Mutating a nanobody against an M20 family metallopeptidase

The target was an M20 family metallopeptidase from a Chloroflexota bacterium, and the sequence used may be only one domain of it.

Target sequence: MPAYSQNYLPRLQAYQDELLERLELLVNIDSGTGQVAGINHIMTYLERWLGDLGFTVTLHDSASFGQNLVARLKGKGEVRLLLVGHVDTVYSAGAVAAQPFEVRDGLAYGPGVIDMKSGVLMGMYALRVLLETGFEEFGELCFVFNNDEETGNCSTGRYRAGAGVLSFFRGCDEGAQRGR

Starting nanobody: QVQLQESGGGLVQAGGSLRLSCAASGRTFDDYIMGWFRQAPGKEREFVAAINWNGGKTKYVDSVKGRFTISRDNSKNTVYLEMNSLKPEDTAVYYCGAEFMGLLGFTPEEKIDYWGQGTQVTVSS

This is the structural model for those sequences.
């Protein structure tokens, strides 16, 4: 569908100010691994945003790390896509107070900007633009956001391979091969 | 059982001042954008001011800049609007609104999750 690719960049450029405001919002929440309140705060935000985009969203509680998020959207095509990110950071509680979000000389700074709150937002806006242009040629889109990437994903459920099934994060045990 | 309740409205002469309060109950709002809107008789409700969840940023409609100040005290679950140099055209019902983790630059009325009941402000000449 050539028309989809021709419209993406101007739409993304139009969201730049909104993206930076959302990035500030997310970066200014302490979400170090195990900081359950901050992690769940971000997950509730993403749940609402993905719900507004039409996803069916499930939050999965963990014992020590807060919630993991799985969001699914069915399309009219065949391809199943899994997009994976995380909202936890390596930083200790209070890191945001010491280094709050800031933009200087066209660069954004703050705990977790690079790993990976900016990447979470880039994924969300890429998806938003695809949906706004009427892209429906996927079987299912699945977003998974985990809460403990920085400690090896011990809080997540196991991945179940086969038949194009999209699954939760792997636990600390073992990974499963992704099916074709 | 979530409620926003405005207070502090009333009658004031032009050039006067009022302070509106919006007290929230039933939940904390420290992760909400809080805003003030107003509706004059026969007109559409319009945006007045908003403040982000931690109070670090504010936004105002041009007609009130320099005269109105929005602030919040998250420990009291309350947002304020200090209105100075009031003019007859500020006469309206003022509403408090809250949007979960909303954006200051893009706080459309239809995204407000909770509304107060409104408080009348009347500015006489």
């Amino acid at each position: 569908m050539p028309a989809y690719s021709q419209n993406y960049l101007p739409r993304l450029q139009a969201y730049q100010d909104e993206l930076l405001e959302r990035l500030e919002l997310l970066v200014n929440i302490d979400s170090g691994t195990g900081q359950v309140a901050g992690i769940n705060h971000i997950m509730t935000y993403l749940e609402r945003w993905l719900g507004d985009l039409g996803f069916t969203v499930t939050l999965h509680d963990s014992a020590s790390f807060g919630q993991n998020l799985v969001a699914r959207l069915k399309g009219k095509g065949e391809v199943r896509l899994l997009l994976v990110g995380h909202v936890d950071t390596v930083y200790s509680a209070g890191a945001v107070a010491a280094q709050p979000f800031e933009v200087r000389d066209g660069l954004a700074y703050g705990p977790g900007v690079i790993d990976m709150k900016s990447g979470v937002l880039m994924g969300m806006y890429a998806l938003r633009v695809l949906l706004e242009t009427g892209f429906e040629e996927f079987g299912e889109l699945c977003f998974v956001f985990n809460n403990d990437e920085e400690t090896g994903n011990c809080s997540t459920g196991r991945y179940r391979a086969g038949a194009g099934v999209l699954s939760f994060f792997r636990g600390c045990d073992e990974g499963a091969q992704r099916g074709r | 059982q979530v409620q926003l309740q405005e207070s502090g409205g009333g009658l004031v002469q032009a050039g006067g001042s009022l302070r509106l309060s919006c007290a929230a109950s039933g939940r904390t709002f420290d992760d909400y954008i809080m805003g003030w809107f107003r509706q004059a008789p026969g007109k559409e409700r319009e945006f007045v001011a908003a403040i982000n969840w931690n109070g670090g940023k504010t936004k105002y409609v041009d007609s009130v800049k320099g005269r109105f100040t929005i602030s919040r005290d998250n420990s009291k679950n309350t947002v304020y609007l200090e209105m100075n140099s009031l003019k007859p055209e500020d006469t309206a019902v003022y509403y408090c609104g809250a949007e979960f983790m909303g954006l200051l630059g893009f706080t459309p009325e239809e995204k407000i999750d909770y509304w107060g009941q409104g408080t009348q402000v009347t500015v006489s000449s």

The site was mostly helical. One stretch of the target presented Glu18, Glu21, Arg22 and Leu25, and another His41, Thr44, Tyr45 and Arg48, with Ile29 in a loop between them. The 125-residue nanobody met this surface mainly through CDR3, joined by CDR1 and CDR2. Numbering is sequential along each chain and follows no antibody scheme.

All structures and changes in binding described here were computed, not measured. Each trial mutated the best nanobody so far, called the incumbent, and was compared with it.

Trial 1. F100D ranked worse. Phe100, in CDR3, had rested against the target's Thr44, Tyr45 and Arg48. Aspartate could in principle pair with that arginine, but the variant could not be placed reliably on the target. Losing a broad nonpolar ring probably cost more than the charge could offer, and the starting design remained the incumbent.

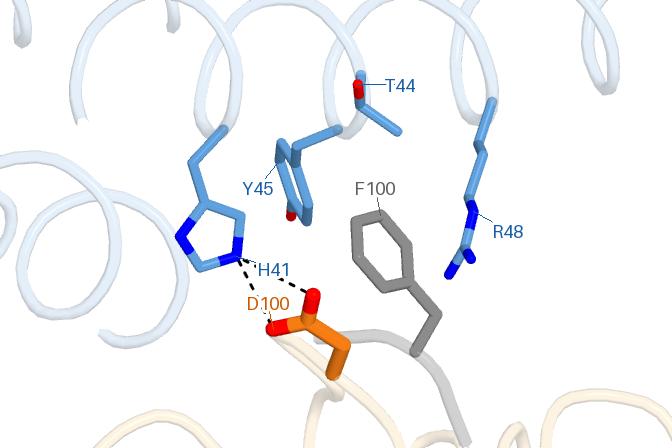
F100D beside target His41, Thr44, Tyr45 and Arg48, with the old side chain in gray, the new one in orange and target residues in blue. Only one of the repeated predictions is pictured each time, with dashes for its possible hydrogen bonds; a bond that most other predictions lack is treated as absent in the text.

Trial 2. D31E with L103I was disfavored by the calculation. Asp31 in CDR1 had touched the target's His41, while Leu103 in CDR3 lay along its Glu18, Glu21 and Arg22. Both mutations were conservative, one lengthening an acid and the other moving a branch closer to the backbone. Yet the binding mode became uncertain, and neither could be blamed individually.

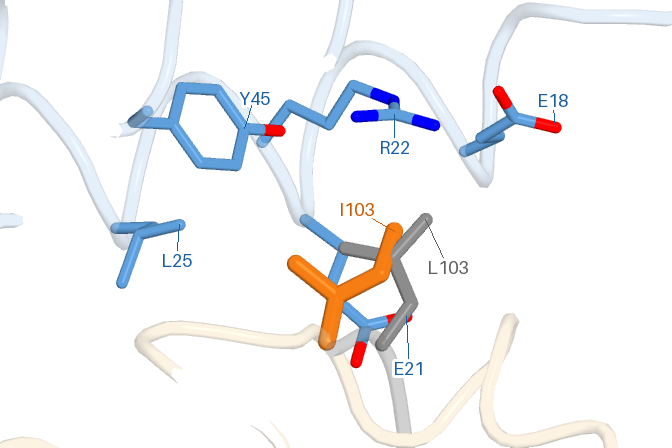
L103I near target Glu18, Glu21, Arg22, Leu25 and Tyr45.

Trial 3. D31L, L103A and F106I together came out behind in the prediction. Leucine removed the charge next to the target's His41, alanine shortened the side chain lying along Glu18, Glu21 and Arg22, and isoleucine replaced the CDR3 ring against Glu18. No dependable complex emerged. Thinning the CDR3 surface at two places was a plausible cause, though untested on its own.

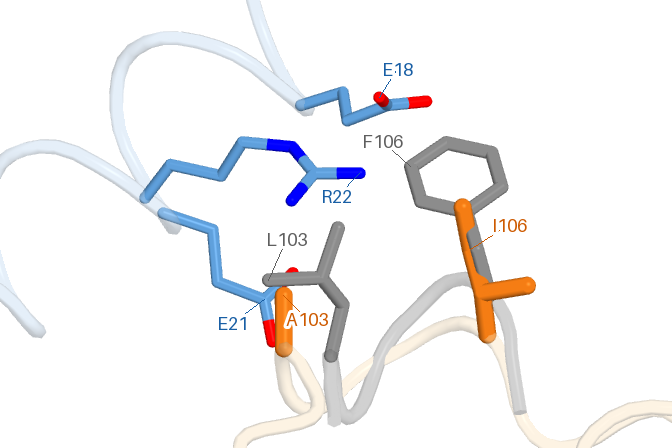
L103A and F106I overlaid on the earlier pose, with target Glu18, Glu21 and Arg22.

Trial 4. F100L was expected to hurt binding. Leucine kept the position hydrophobic but offered less surface than phenylalanine to the target's Thr44, Tyr45 and Arg48, and the model settled on no clear placement. In this background, nonpolar character alone seemed insufficient to replace the ring.

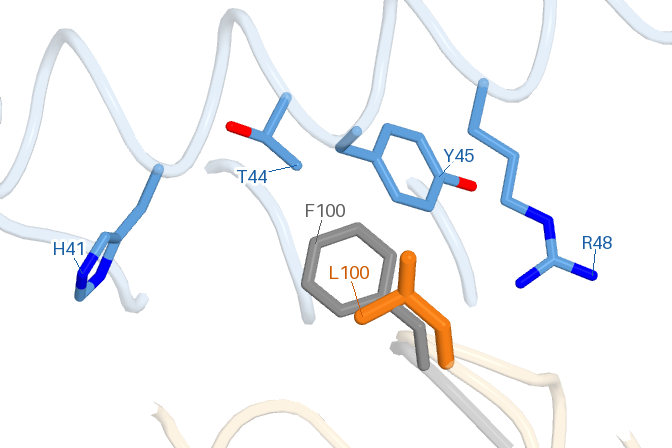
F100L among target His41, Thr44, Tyr45 and Arg48.

Trial 5. D31Y ranked better. Where aspartate had met only the target's His41, tyrosine reached Ile29 as well. CDR3 also gained contacts, with Phe100 now touching His41 and Met101 touching Ile29. An aromatic ring can cover both a histidine and an aliphatic side chain, which probably suited this patch better than a short acid. The variant became the incumbent.

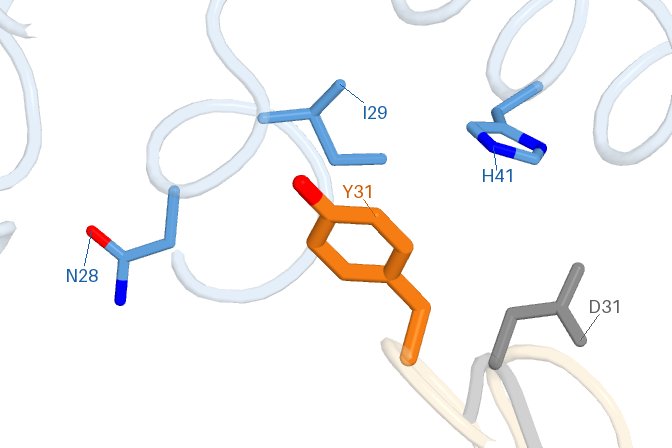
D31Y near target Asn28, Ile29 and His41.

Trial 6. Y31L with L103G was strongly disfavored by the calculation. The pair took the ring away from the target's Ile29 and His41 and deleted the side chain facing Glu18, Glu21 and Arg22. Glycine may also have loosened CDR3. With two parts of the interface altered and no trustworthy structure, the loss could not be divided between them.

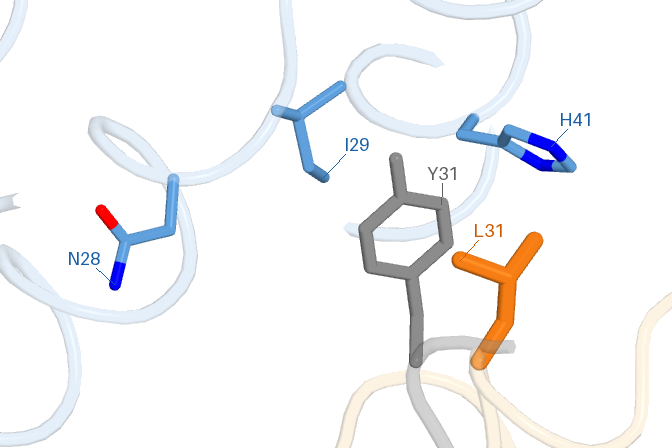
Y31L overlaid on the earlier pose, with target Asn28, Ile29 and His41.

Trial 7. Y31G, F100Y and L104M came out far behind in the prediction. Glycine left nothing to cover the target's Ile29 and His41, and tyrosine added a hydroxyl to the ring lying among His41, Thr44, Tyr45 and Arg48. Leu104 had hydrogen-bonded to Glu21 through its backbone, which methionine could in principle do too. Losing Tyr31 was a natural suspect, but the complex was too uncertain to confirm it.

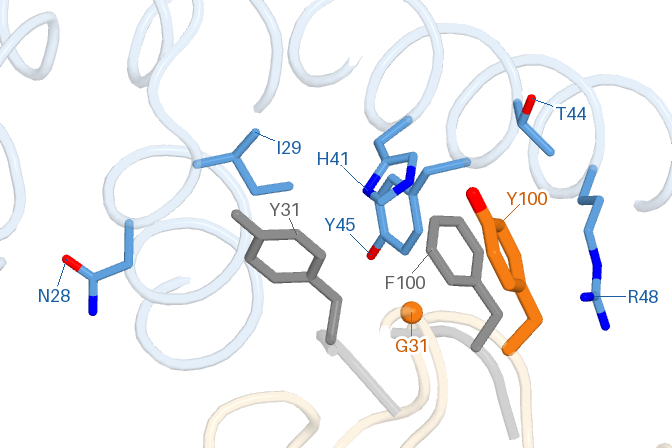
F100Y and Y31G with target Ile29, His41, Thr44, Tyr45 and Arg48.

Trial 8. D30S ranked far worse. Asp30 in CDR1 had made no consistent contact with the target, yet replacing it with a small, neutral serine left the nanobody without a reliable placement. The contacts did not explain this result.

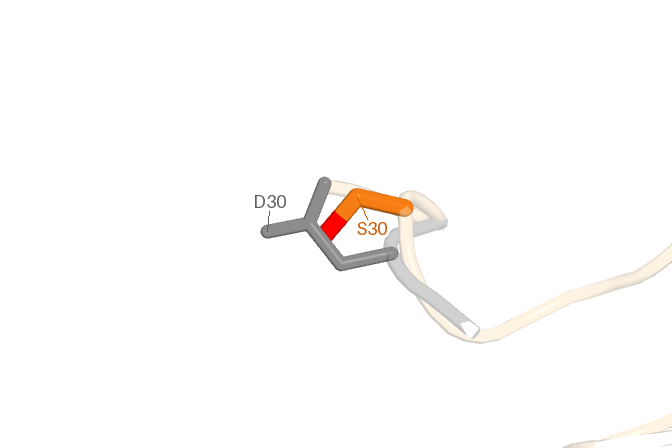
D30S, with no target residue close enough to be drawn.

Trial 9. F100I was expected to hurt binding greatly. In this incumbent, Phe100 spanned the target's His41, Thr44, Tyr45 and Arg48. Isoleucine is shorter and branches next to the backbone, so it probably could not cover the same stretch of helix. The calculation found no convincing alternative fit.

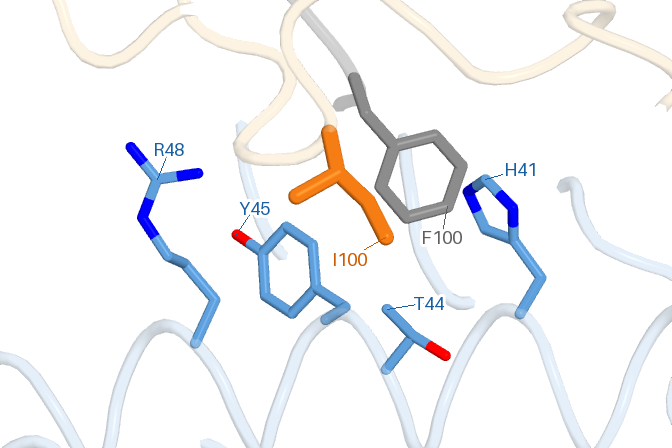
F100I beside target His41, Thr44, Tyr45 and Arg48.

Trial 10. G102L with L104K ranked far worse. Gly102 had only grazed the target's Leu25, and Leu104 had offered a backbone hydrogen bond to Glu21. Leucine added bulk to CDR3, and lysine added a charge that might seem suited to nearby glutamates. No secure arrangement resulted, perhaps because the loop was crowded or reshaped.

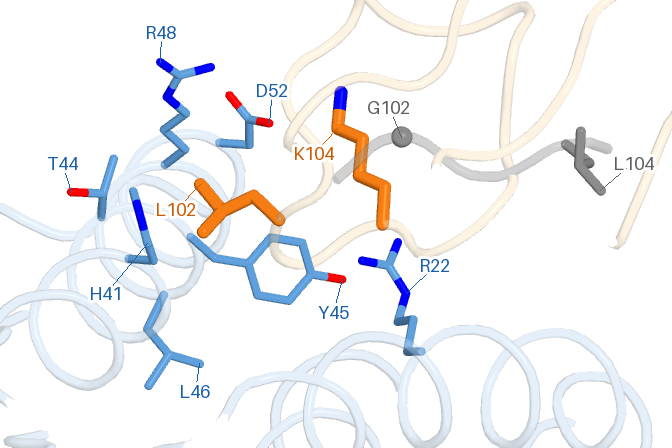
G102L and L104K overlaid on the earlier pose, with target residues including Arg22, Tyr45, Arg48 and Asp52.

Trial 11. G102R was heavily disfavored by the calculation. A long, charged side chain replaced the glycine near the target's Leu25, and the binding mode was again unresolved. This single mutation suggested that position 102 had little room, or needed a backbone shape that glycine adopts most easily. Either reading also fitted the preceding trial.

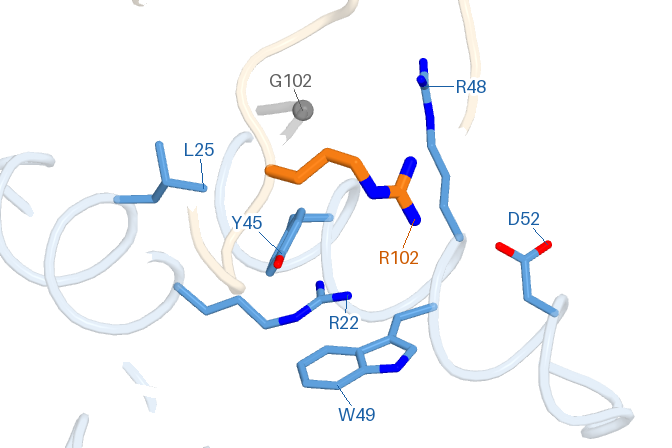
G102R overlaid on the earlier pose, with target Arg22, Leu25, Tyr45, Arg48, Trp49 and Asp52.

Trial 12. D113L came out far behind in the prediction. Asp113 in CDR3 had formed a salt bridge with the target's Arg48, which leucine cannot do. Although the variant gave no dependable structure to inspect, the isolated mutation pointed to that charge pair as an important anchor.

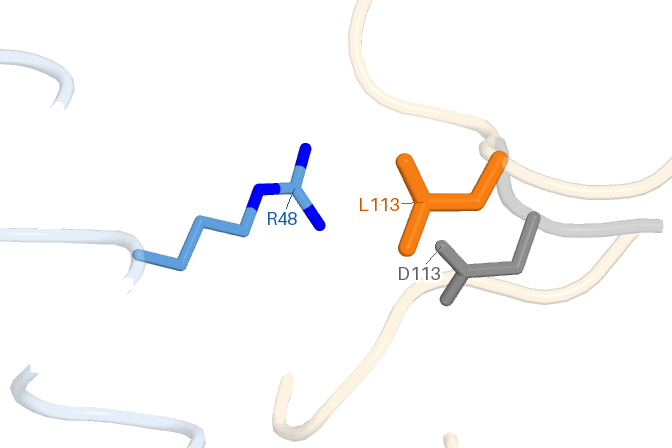
D113L opposite target Arg48.

Trial 13. Y31L, L103I and K111L were expected to hurt binding badly. They removed the ring against the target's Ile29 and His41, reshaped the side chain along Glu18, Glu21 and Arg22, and eliminated the salt bridge from Lys111 in CDR3 to the target's Asp52. The placement became unreliable. Since the first two mutations had already appeared in losing variants, this said little about Lys111 itself.

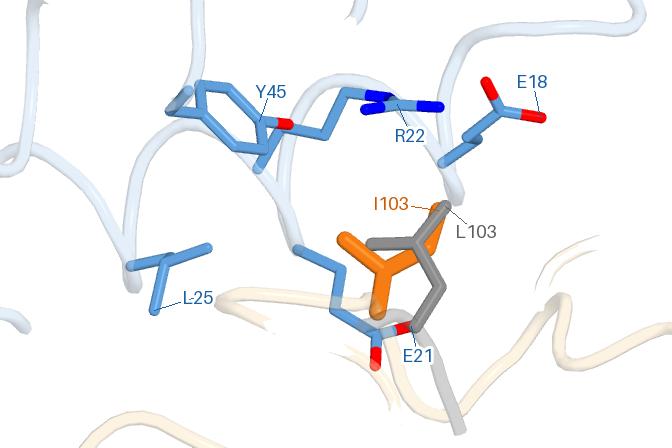
L103I beside target Glu18, Glu21, Arg22, Leu25 and Tyr45.

Trial 14. K57G with F100L came out ahead in the prediction. Glycine gave up the salt bridge from Lys57 in CDR2 to the target's Glu24, and Leu100 kept Thr44 and Arg48 while losing His41 and Tyr45. The nanobody shifted on the target. Tyr31 left Ile29, reached Asn40 and Thr44, and hydrogen-bonded to the backbone of His41, while Met101 moved off Leu25 and Ile29.

F100L alone had ranked worse in the starting design, so its effect apparently depended on context. Tyr31, Gly57 or both may have allowed a pose that accommodated the smaller side chain. Both mutations were carried forward, though neither could take sole credit.

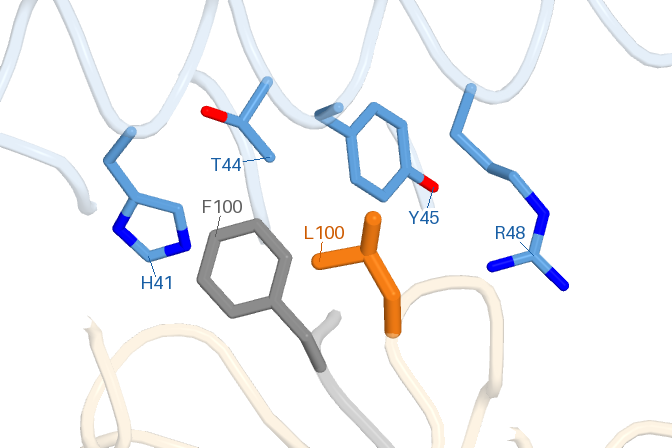
F100L with target His41, Thr44, Tyr45 and Arg48.

Trial 15. D30S, I33L and T107L were favored by the calculation. Ser30 only brushed the target's His41, as Asp30 had since the shift. Neither position 33 in CDR1 nor 107 in CDR3 engaged the target consistently, before or after, and Tyr31 lost its contact with Asn40. The contacts did not account for the gain, which may have come from changes in loop shape. All three mutations entered the incumbent, including D30S, which alone had ranked far worse in an earlier background.

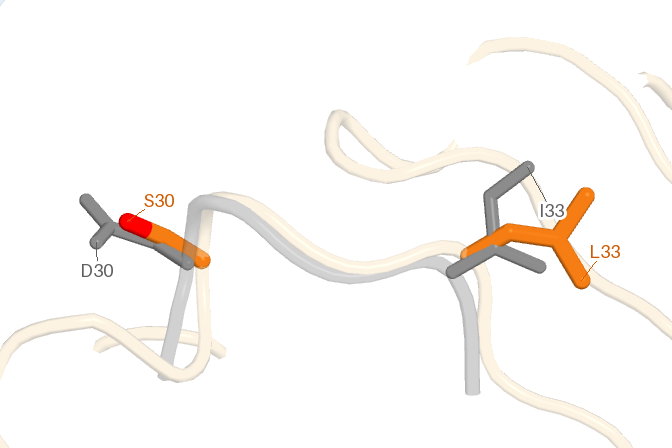
D30S and I33L, with no target residue near enough to be drawn.

Trial 16. Y31D, L100F and M101F ranked far worse. The first two restored starting residues. Asp31 hydrogen-bonded to the target's His41 but lost tyrosine's packing against His41 and Thr44, while Phe100 spread from Arg48 to Thr44 and Tyr45. Met101 had lain against Tyr45, Arg48 and Trp49, with a backbone hydrogen bond to Arg22. Phe101 instead met Leu25, His41 and Tyr45, and the nanobody's Trp53 returned to Leu25. These contacts resembled the starting ones, suggesting that the mutations had collectively undone the shift.

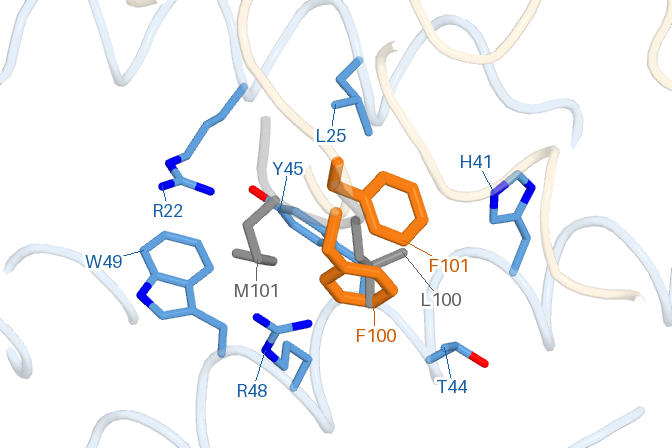
M101F and L100F with target Arg22, Leu25, His41, Thr44, Tyr45, Arg48 and Trp49.

Trial 17. W53Y, G102I and L103F were strongly disfavored by the calculation. Tyrosine shrank the CDR2 ring lying against the target's Ile29 and His41, isoleucine added bulk near Leu25, and phenylalanine enlarged the side chain along Glu18, Glu21 and Arg22. No credible complex was obtained. The result matched earlier losses on replacing Gly102 or Leu103, without isolating any one cause.

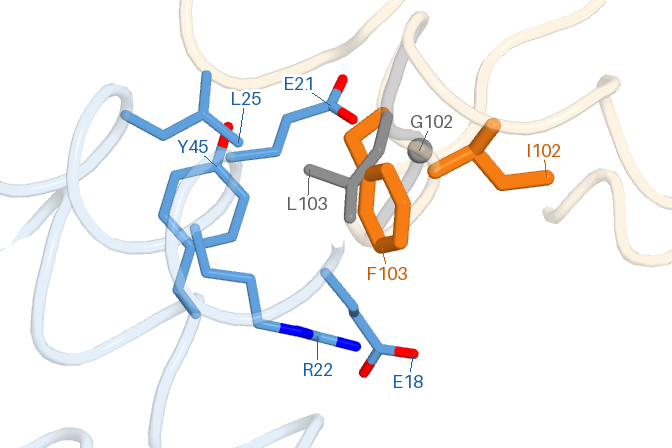
L103F and G102I near target Glu18, Glu21, Arg22, Leu25 and Tyr45.

The best design overall was the incumbent from trial 15, carrying D30S, D31Y, I33L, K57G, F100L and T107L. It ranked far better than the start, and its interface was predicted with confidence.

Final nanobody: QVQLQESGGGLVQAGGSLRLSCAASGRTFSYYLMGWFRQAPGKEREFVAAINWNGGGTKYVDSVKGRFTISRDNSKNTVYLEMNSLKPEDTAVYYCGAELMGLLGFLPEEKIDYWGQGTQVTVSS

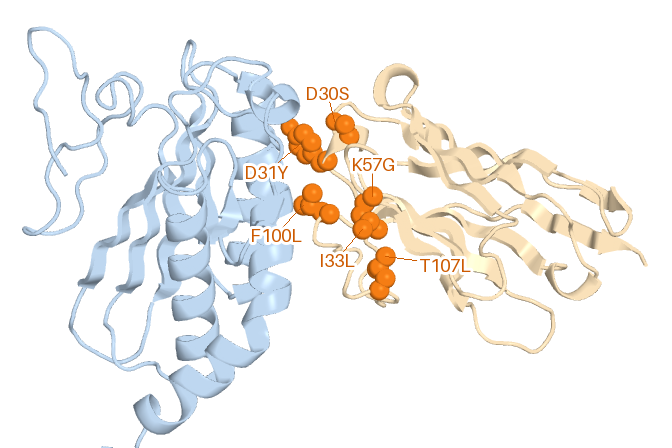
The final complex, with the target in pale blue, the nanobody in pale orange and side chains that differ from the start as orange spheres.

Against this target, the predictions favored aromatic cover around His41. The nanobody's Tyr31 lay against His41 and Thr44, and its Trp53 against Ile29 and His41. D31Y was the only mutation that improved the ranking by itself.

CDR3 carried the rest of the modelled interface. Flexible, nonpolar Met101 lay against the target's Tyr45, Arg48 and Trp49 and hydrogen-bonded to Arg22 through its backbone. Leu103 ran along Glu18, Glu21 and Arg22, and Phe106 along Asp17 and Glu18, probably using the hydrocarbon portions of those charged residues. The backbones of Leu104 and Gly105 hydrogen-bonded to Glu21. The target's Arg48 was met by the acid of Asp113 and by a hydrophobic residue at 100, where phenylalanine was preferred in the original pose and leucine served in the shifted one.

The predictions argued against removing the charge at 113, adding bulk at Gly102 or giving up Tyr31. Every variant that replaced Leu103 also lost, though always alongside other mutations. The salt bridges to the target's Glu24 and Asp52 were absent from the final interface and appeared dispensable there. Finally, F100L and D30S each lost alone and later won in combination, so their predicted value depended on the rest of the nanobody.